The target is a cyclic nucleotide-binding domain-containing protein from an unclassified Ferrovum, and the sequence used may cover just one of its domains. The site is mostly helical, with a hydrophobic stretch beside a band of charged residues. The binder is an 84-residue minibinder with three helices.

Target sequence: MTNFNFLVPPFDTLNMEQRRWVSASVDIEYYPEGEVVLSAEDKPNYLLMIIKGHVKHEEGGEISYIYGPDECFDARGIIAGQINGYFKTAEELIVYRIPKLTINKLIASNNEFGSLLFADLSNKLRAREERTSQRELH

Starting binder: DRLRELLERAERLLRRKRRAIRALIDLLDDFAEAAAEEGGFSEPAQDVFKRIADVIDEVYNSGLEAVRDDLRDYIEERERRRRR

This is the structural model for those sequences.
């Protein structure tokens, strides 16, 4: 049973038809603590939205972001077509998996959805840059 | 001393790198805004976005920090040898 939460941005911008695309294609996946969920060896075929748990994104030997409930990863990988670094569970993880093809269809059909998704990507890149700048102060 | 001046130059280059990354992220945002205004996120528009994001990652991973670190380590080892 896939009771996807359409109240979470950017999915709260979807009309009824677009919501049906997601509901028809989404599934749920479980990962134990300490597992690498995505790495550079993977193809970015799914966008993952966290139901429960946390995931660390590690790049260049540093944590670039920690994802928690209602956050999606790896939007950058979906758009860029490749995954940078790896995503490792900090605890037991439950996610929705949304196929890349569904995400691409939503982006093409809904400018607001696309804008929010791209803004999230940019915000993650800014956070990585800010963390790097803070480290350089030492 | 001359080596310390080269280290300062490396530090300046790192600051320029960080500014470039920030500017590229701003370009990414401005492109996404423009694409939304001009008809949405067609496949070609997504390709441009992908290209800018790829360049950001290439600059971020350029290895300039390692150059600065190696230079600093070299200077510190030389100073340690002078003190014996």
């Amino acid at each position: 049973m896939t009771n996807f939460n359409f109240l979470v941005p950017p999915f709260d911008t979807l009309n009824m038809e677009q919501r049906r695309w997601v509901s028809a294609s989404v599934d749920i996946e479980y990962y134990p603590e300490g597992e690498v969920v995505l790495s550079a060896e993977d193809k970015p075929n799914y966008l993952l939205m966290i139901i429960k748990g946390h995931v660390k994104h590690e790049e260049g030997g540093e944590i670039s972001y920690i994802y928690g409930p209602d956050e999606c990863f790896d939007a950058r990988g979906i758009i860029a077509g490749q995954i940078n670094g790896y995503f490792k569970t900090a605890e037991e993880l439950i996610v929705y998996r949304i196929p890349k093809l569904t995400i691409n269809k939503l982006i093409a059909s809904n400018n607001e959805f696309g804008s929010l998704l791209f803004a999230d990507l940019s915000n993650k890149l800014r956070a990585r840059e800010e963390r790097t700048s803070q480290r350089e102060l030492h | 001393d001359r080596l310390r001046e080269l280290l300062e130059r490396a530090e300046r280059l790192l600051r320029r790198k960080r500014r470039a990354i920030r500017a590229l992220i701003d370009l990414l945002d401005d492109f996404a805004e423009a694409a939304a205004e001009e008809g949405g996120f067609s496949e070609p528009a997504q390709d441009v976005f992908k290209r800018i994001a790829d360049v950001i990652d290439e600059v971020y991973n350029s290895g300039l920090e390692a150059v600065r670190d190696d230079l600093r380590d070299y200077i510190e080892e030389r100073e340690r040898r002078r003190r014996r």

All structures here are computed models of the complex, and all outcomes are predictions drawn from them, with nothing measured. Each variant makes one change to the binder and is compared with the incumbent, the best design so far, which is initially the starting sequence.

## E65->V

Binder residue E65, in helix 3, only grazes the target's E136. With valine in its place, the variant comes out behind in the prediction and is dropped. V65 packs on E136, and the binder's K17 and R18 form salt bridges to it, while binder Y60 trades its hydrogen bond to target T132 for one to the E129 backbone. These shifts do not clearly explain the loss.

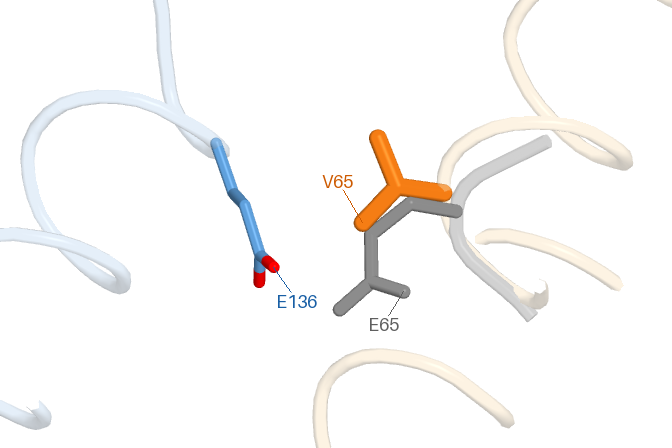
E65->V beside target E136, with the old side chain gray, the new one orange and target residues blue. In every panel, a dashed line is a polar contact in that particular model; the description keeps to bonds found in a majority of the models.

## F41->H

The binder's loop residue F41 rests on target I107, G114, S115 and F118. Histidine here is predicted to be deleterious, so F41 stays. H41 keeps most of the packing and hydrogen-bonds to S115, but a smaller, more polar ring probably suits this hydrophobic patch less well.

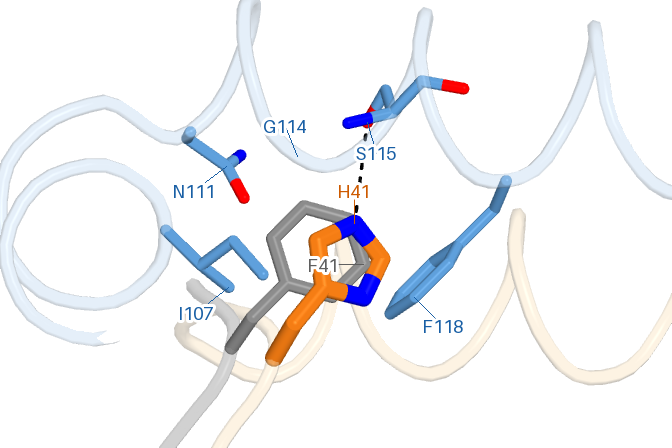
F41->H among target I107, N111, G114, S115 and F118.

## G40->L

Next door in the loop, G40 brushes the target's N111. The leucine variant falls behind in the prediction and is set aside. L40 hydrogen-bonds to N111 through its backbone, with no steady packing from the added side chain. The loop may need glycine's conformational freedom.

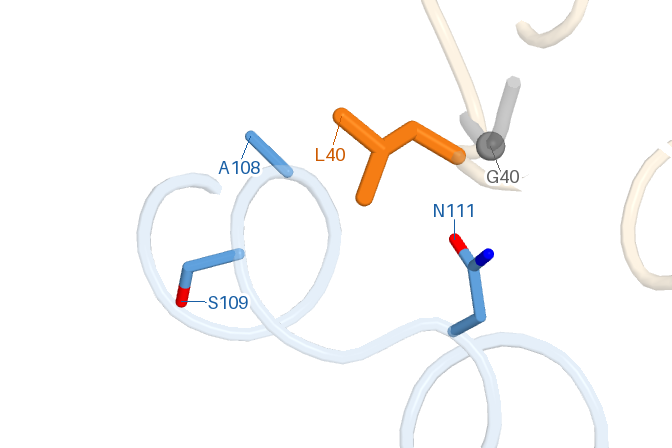
G40->L near target A108, S109 and N111.

## R22->G

In helix 1, R22 packs on and forms a salt bridge with target E129, and hydrogen-bonds to S133. Removing the side chain is predicted to be neutral, and the incumbent stands. G22 has no lasting target contact, but the binder's R18 takes up a salt bridge with E129, which may compensate.

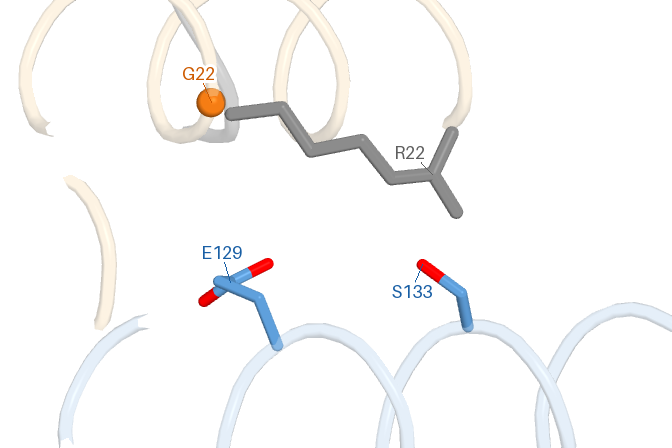
R22->G opposite target E129 and S133.

## F41->S

Serine replaces the ring that covers target I107, G114, S115 and F118. This variant comes out far behind in the prediction and is discarded. The model cannot place the binder with confidence, so no new contacts can be read. Together with the histidine result, this suggests that a large nonpolar side chain here anchors the complex.

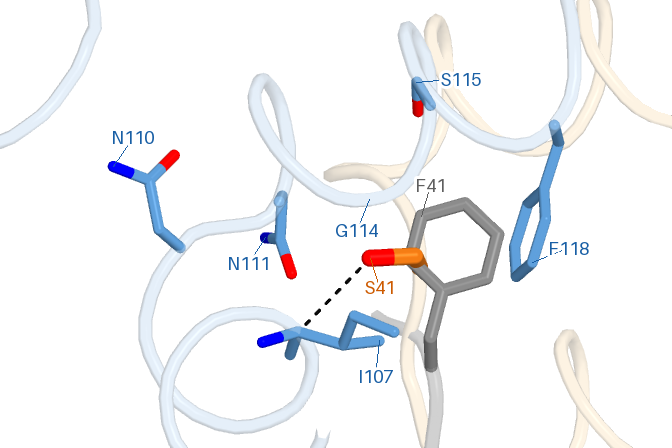
F41->S with target I107, N110, N111, G114, S115 and F118.

## Y60->M

Y60, in helix 2, lies against the target's R128 and hydrogen-bonds to T132. The prediction puts methionine behind, and tyrosine is retained. M60 still packs on R128 but loses the hydrogen bond. The missing hydroxyl, or the missing flat ring beside the arginine, may account for the cost.

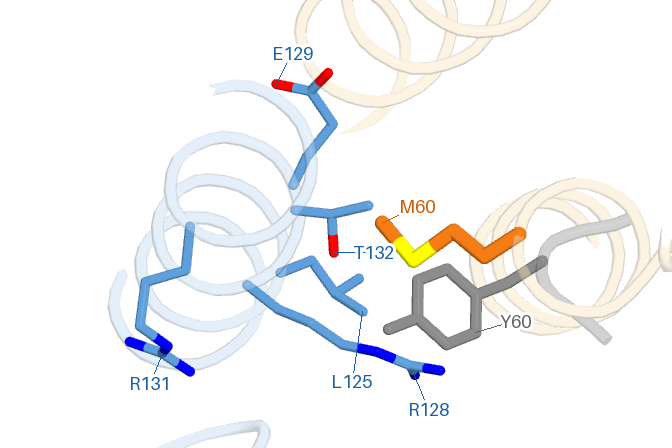
Y60->M near target L125, R128, E129, R131 and T132.

## D57->R

Helix 2's D57 forms salt bridges with target R76 and R128 and hydrogen-bonds to N84, though it also lies near the acidic E59. Reversing its charge is predicted to be strongly deleterious, and the change is rejected. No reliable binding arrangement emerges. Losing the salt bridges is a likely cause, compounded by placing a positive charge among arginines.

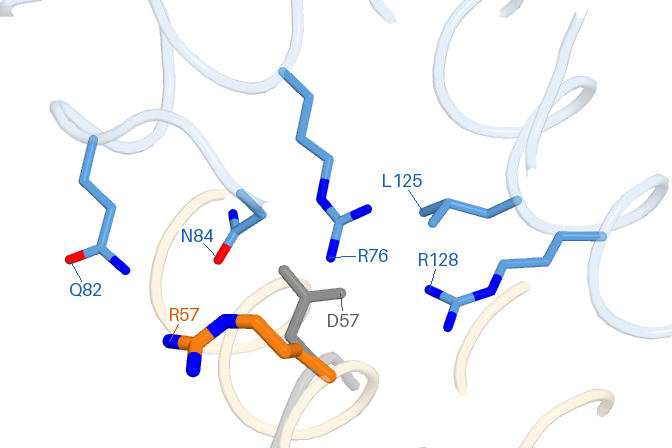
D57->R with target R76, Q82, N84, L125 and R128.

## A32->G

A32, in helix 1, makes only glancing contact with target F118. Glycine comes out level in the prediction, leaving the incumbent in place. G32 has no steady contact with the target, so the methyl group seems to contribute little in this design.

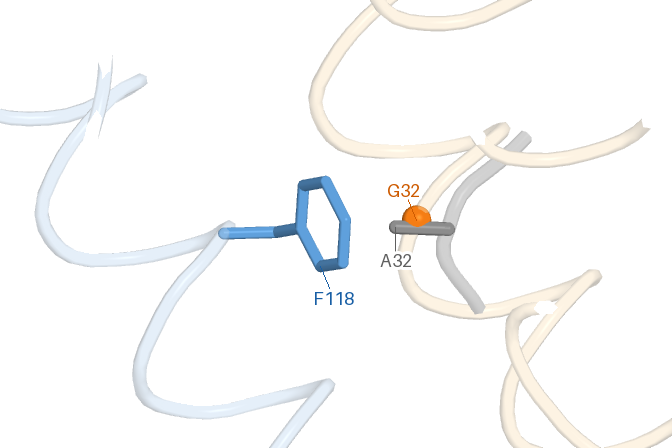
A32->G next to target F118.

## E65->N

Asparagine now replaces the glutamate at the fringe of target E136. The change is predicted to be deleterious and is not kept. N65 packs on and hydrogen-bonds to E136, whose salt bridge passes from binder R68 to binder R18. As with valine, closer contact brings no advantage, and the reason for the decline is unclear.

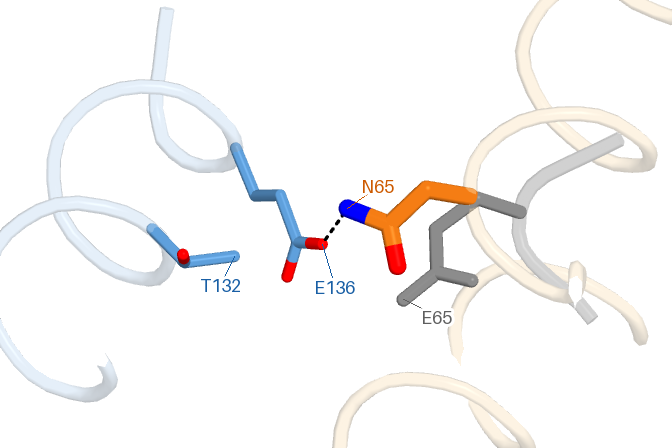
E65->N beside target T132 and E136.

## D54->R

D54, in helix 2, scarcely reaches the target's A80 and Q82. Arginine comes out ahead in the prediction, and this variant becomes the incumbent. R54 packs on both residues and hydrogen-bonds to the backbone of A80 and G81. A longer side chain that donates hydrogen bonds probably suits these backbone carbonyls better than a short acid. Elsewhere, binder A32 settles on target F118 and binder Q46 on I107, while binder R22 lets go of E129.

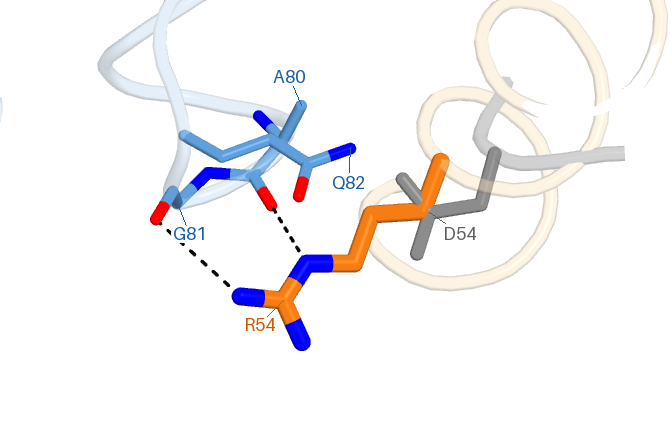
D54->R facing target A80, G81 and Q82.

## A32->M

In the new incumbent, A32 packs on target F118. Enlarging it to methionine leaves the variant behind in the prediction, so alanine remains. M32 spreads over S115, F118 and A119, but binder I25 loses its packing on target S122, and binder D57 on N84. The extra bulk may shift how the helices sit.

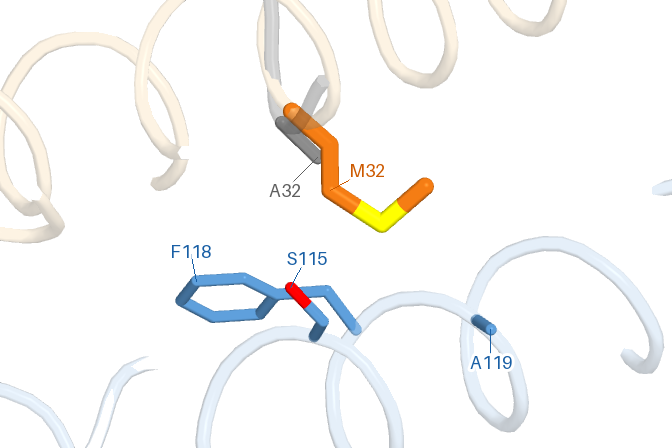
A32->M against target S115, F118 and A119.

## I56->N

I56, in helix 2, packs on the target's L125. Asparagine is predicted to be beneficial and joins R54 in the incumbent. N56 gives up that packing for a hydrogen bond to target R128, while binder L28 comes to rest on target L121 and binder R22 regains E129. An amide oxygen can pair with arginine as isoleucine cannot, which may explain the gain along with the improved neighboring fit.

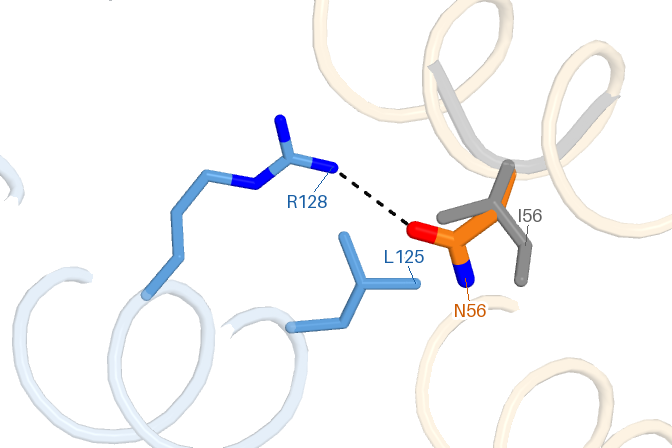
I56->N with target L125 and R128.

## R54->Q

R54 now leans on target A80 and Q82. Exchanging it for glutamine is neutral in the prediction, and arginine is carried on. Q54 packs on the same residues and hydrogen-bonds to the A80 backbone. The earlier gain therefore seems to come from reach and hydrogen bonding, or from removing the acid, with no need for positive charge.

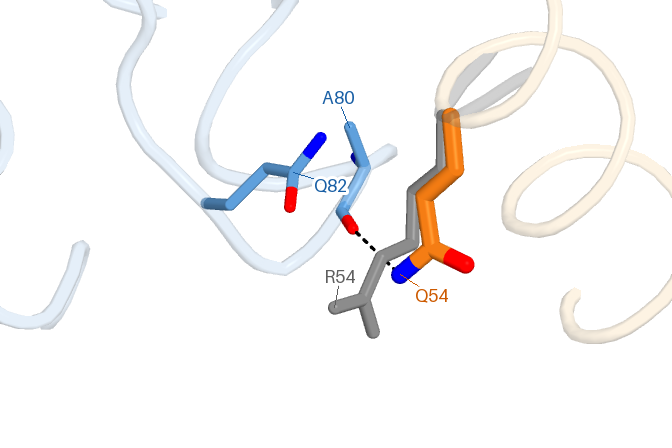
R54->Q beside target A80 and Q82.

## D29->E

Helix 1's D29 hydrogen-bonds to target S122 and forms a salt bridge with R126. The longer acid makes no appreciable difference to the prediction and is not adopted. E29 preserves both interactions and adds packing on S122, while binder A32 slips off target F118. Either carboxylate appears to serve.

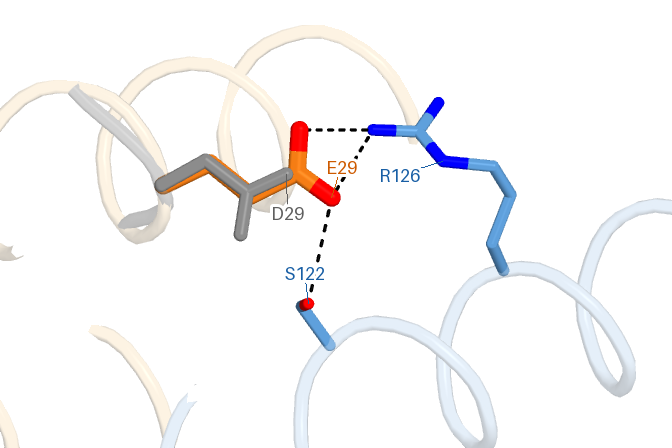
D29->E opposite target S122 and R126.

## D57->Y

In the incumbent, D57 still pairs with target R76 and R128 and packs on N84. Tyrosine is predicted to be severely deleterious, so aspartate stays. Y57 packs on Q82 and forms no salt bridges. Since an uncharged replacement also fares badly, the shared cause is probably loss of the carboxylate, although both replacements also add bulk.

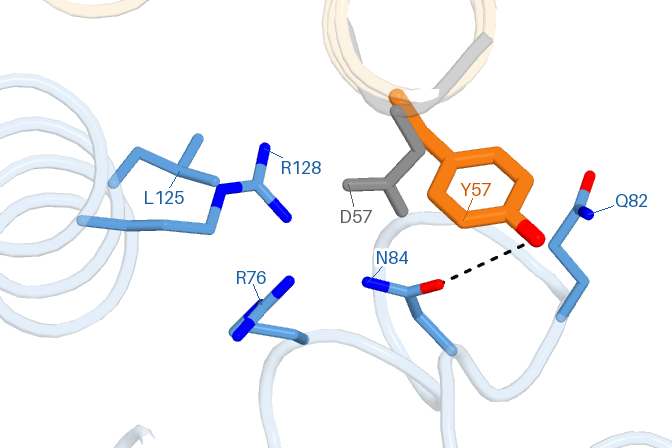
D57->Y among target R76, Q82, N84, L125 and R128.

## L28->F

L28, in helix 1, packs on the target's L121. Phenylalanine moves the variant ahead in the prediction, making it the incumbent. F28 keeps L121 and also reaches target F118. With other contacts unchanged, the likely benefit is fuller coverage of the hydrophobic surface by the broader ring.

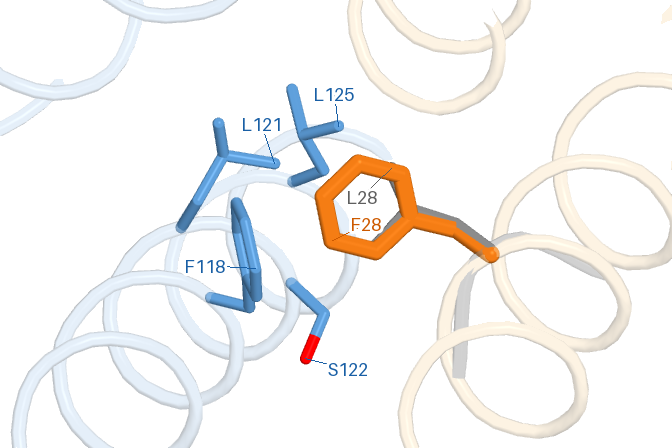
L28->F against target F118, L121, S122 and L125.

## E65->F

Phenylalanine takes the place of E65, which still only skims target E136. The result is predicted to be neutral, and the incumbent is unchanged. F65 packs on target R135 and E136, and binder K17 and R18 replace R68 as salt-bridge partners of E136. Although tested in a different background from valine and asparagine, it too adds contact without a predicted gain.

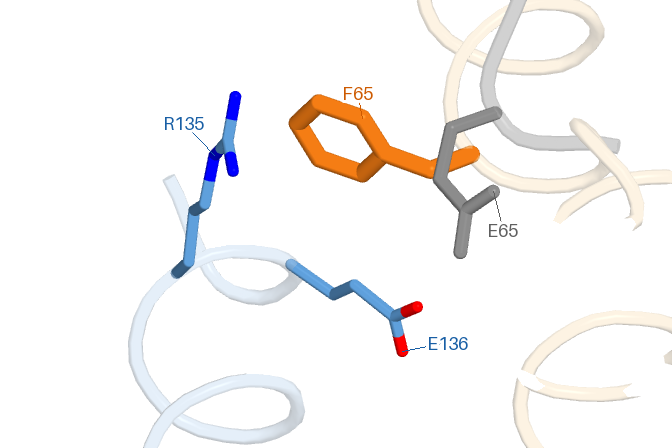
E65->F near target R135 and E136.

## The resulting design

The best design combines L28->F, D54->R and I56->N. It comes out far ahead of the start in the prediction, with a confidently modeled interface.

Final binder: DRLRELLERAERLLRRKRRAIRALIDLFDDFAEAAAEEGGFSEPAQDVFKRIARVNDEVYNSGLEAVRDDLRDYIEERERRRRR

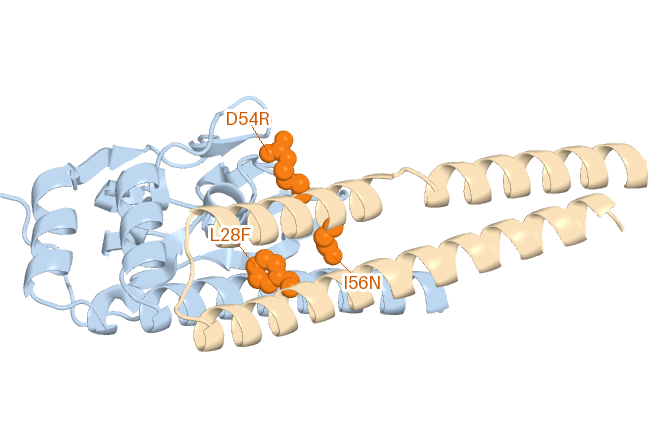
The final complex, with the target pale blue, the binder pale orange and side chains that differ from the start shown as orange spheres.

## What the target asks of a binder

The predictions favor a hydrophobic anchor alongside well-placed polar groups. Binder positions 41 and 57 are the most sensitive of those tested. Position 41 does best with phenylalanine over target I107 and F118, and position 57 with aspartate between target R76 and R128. Phenylalanine at binder position 28 extends the nonpolar cover across target F118 and L121.

Around these anchors, the models prefer asparagine at 56 and tyrosine at 60, both engaging target R128, and arginine or glutamine at 54, reaching the target's A80 and Q82. Either acid at 29 can pair with target R126. The arginine at binder position 22 appears dispensable, at least with R18 nearby.

The predictions argue against polar replacements at 41, bulky nonacidic residues at 57, leucine for the loop glycine at 40, and methionine at 32 or 60. At 65, valine and asparagine are unfavorable and phenylalanine merely ties, so added contact with the target is not enough in itself to improve predicted binding.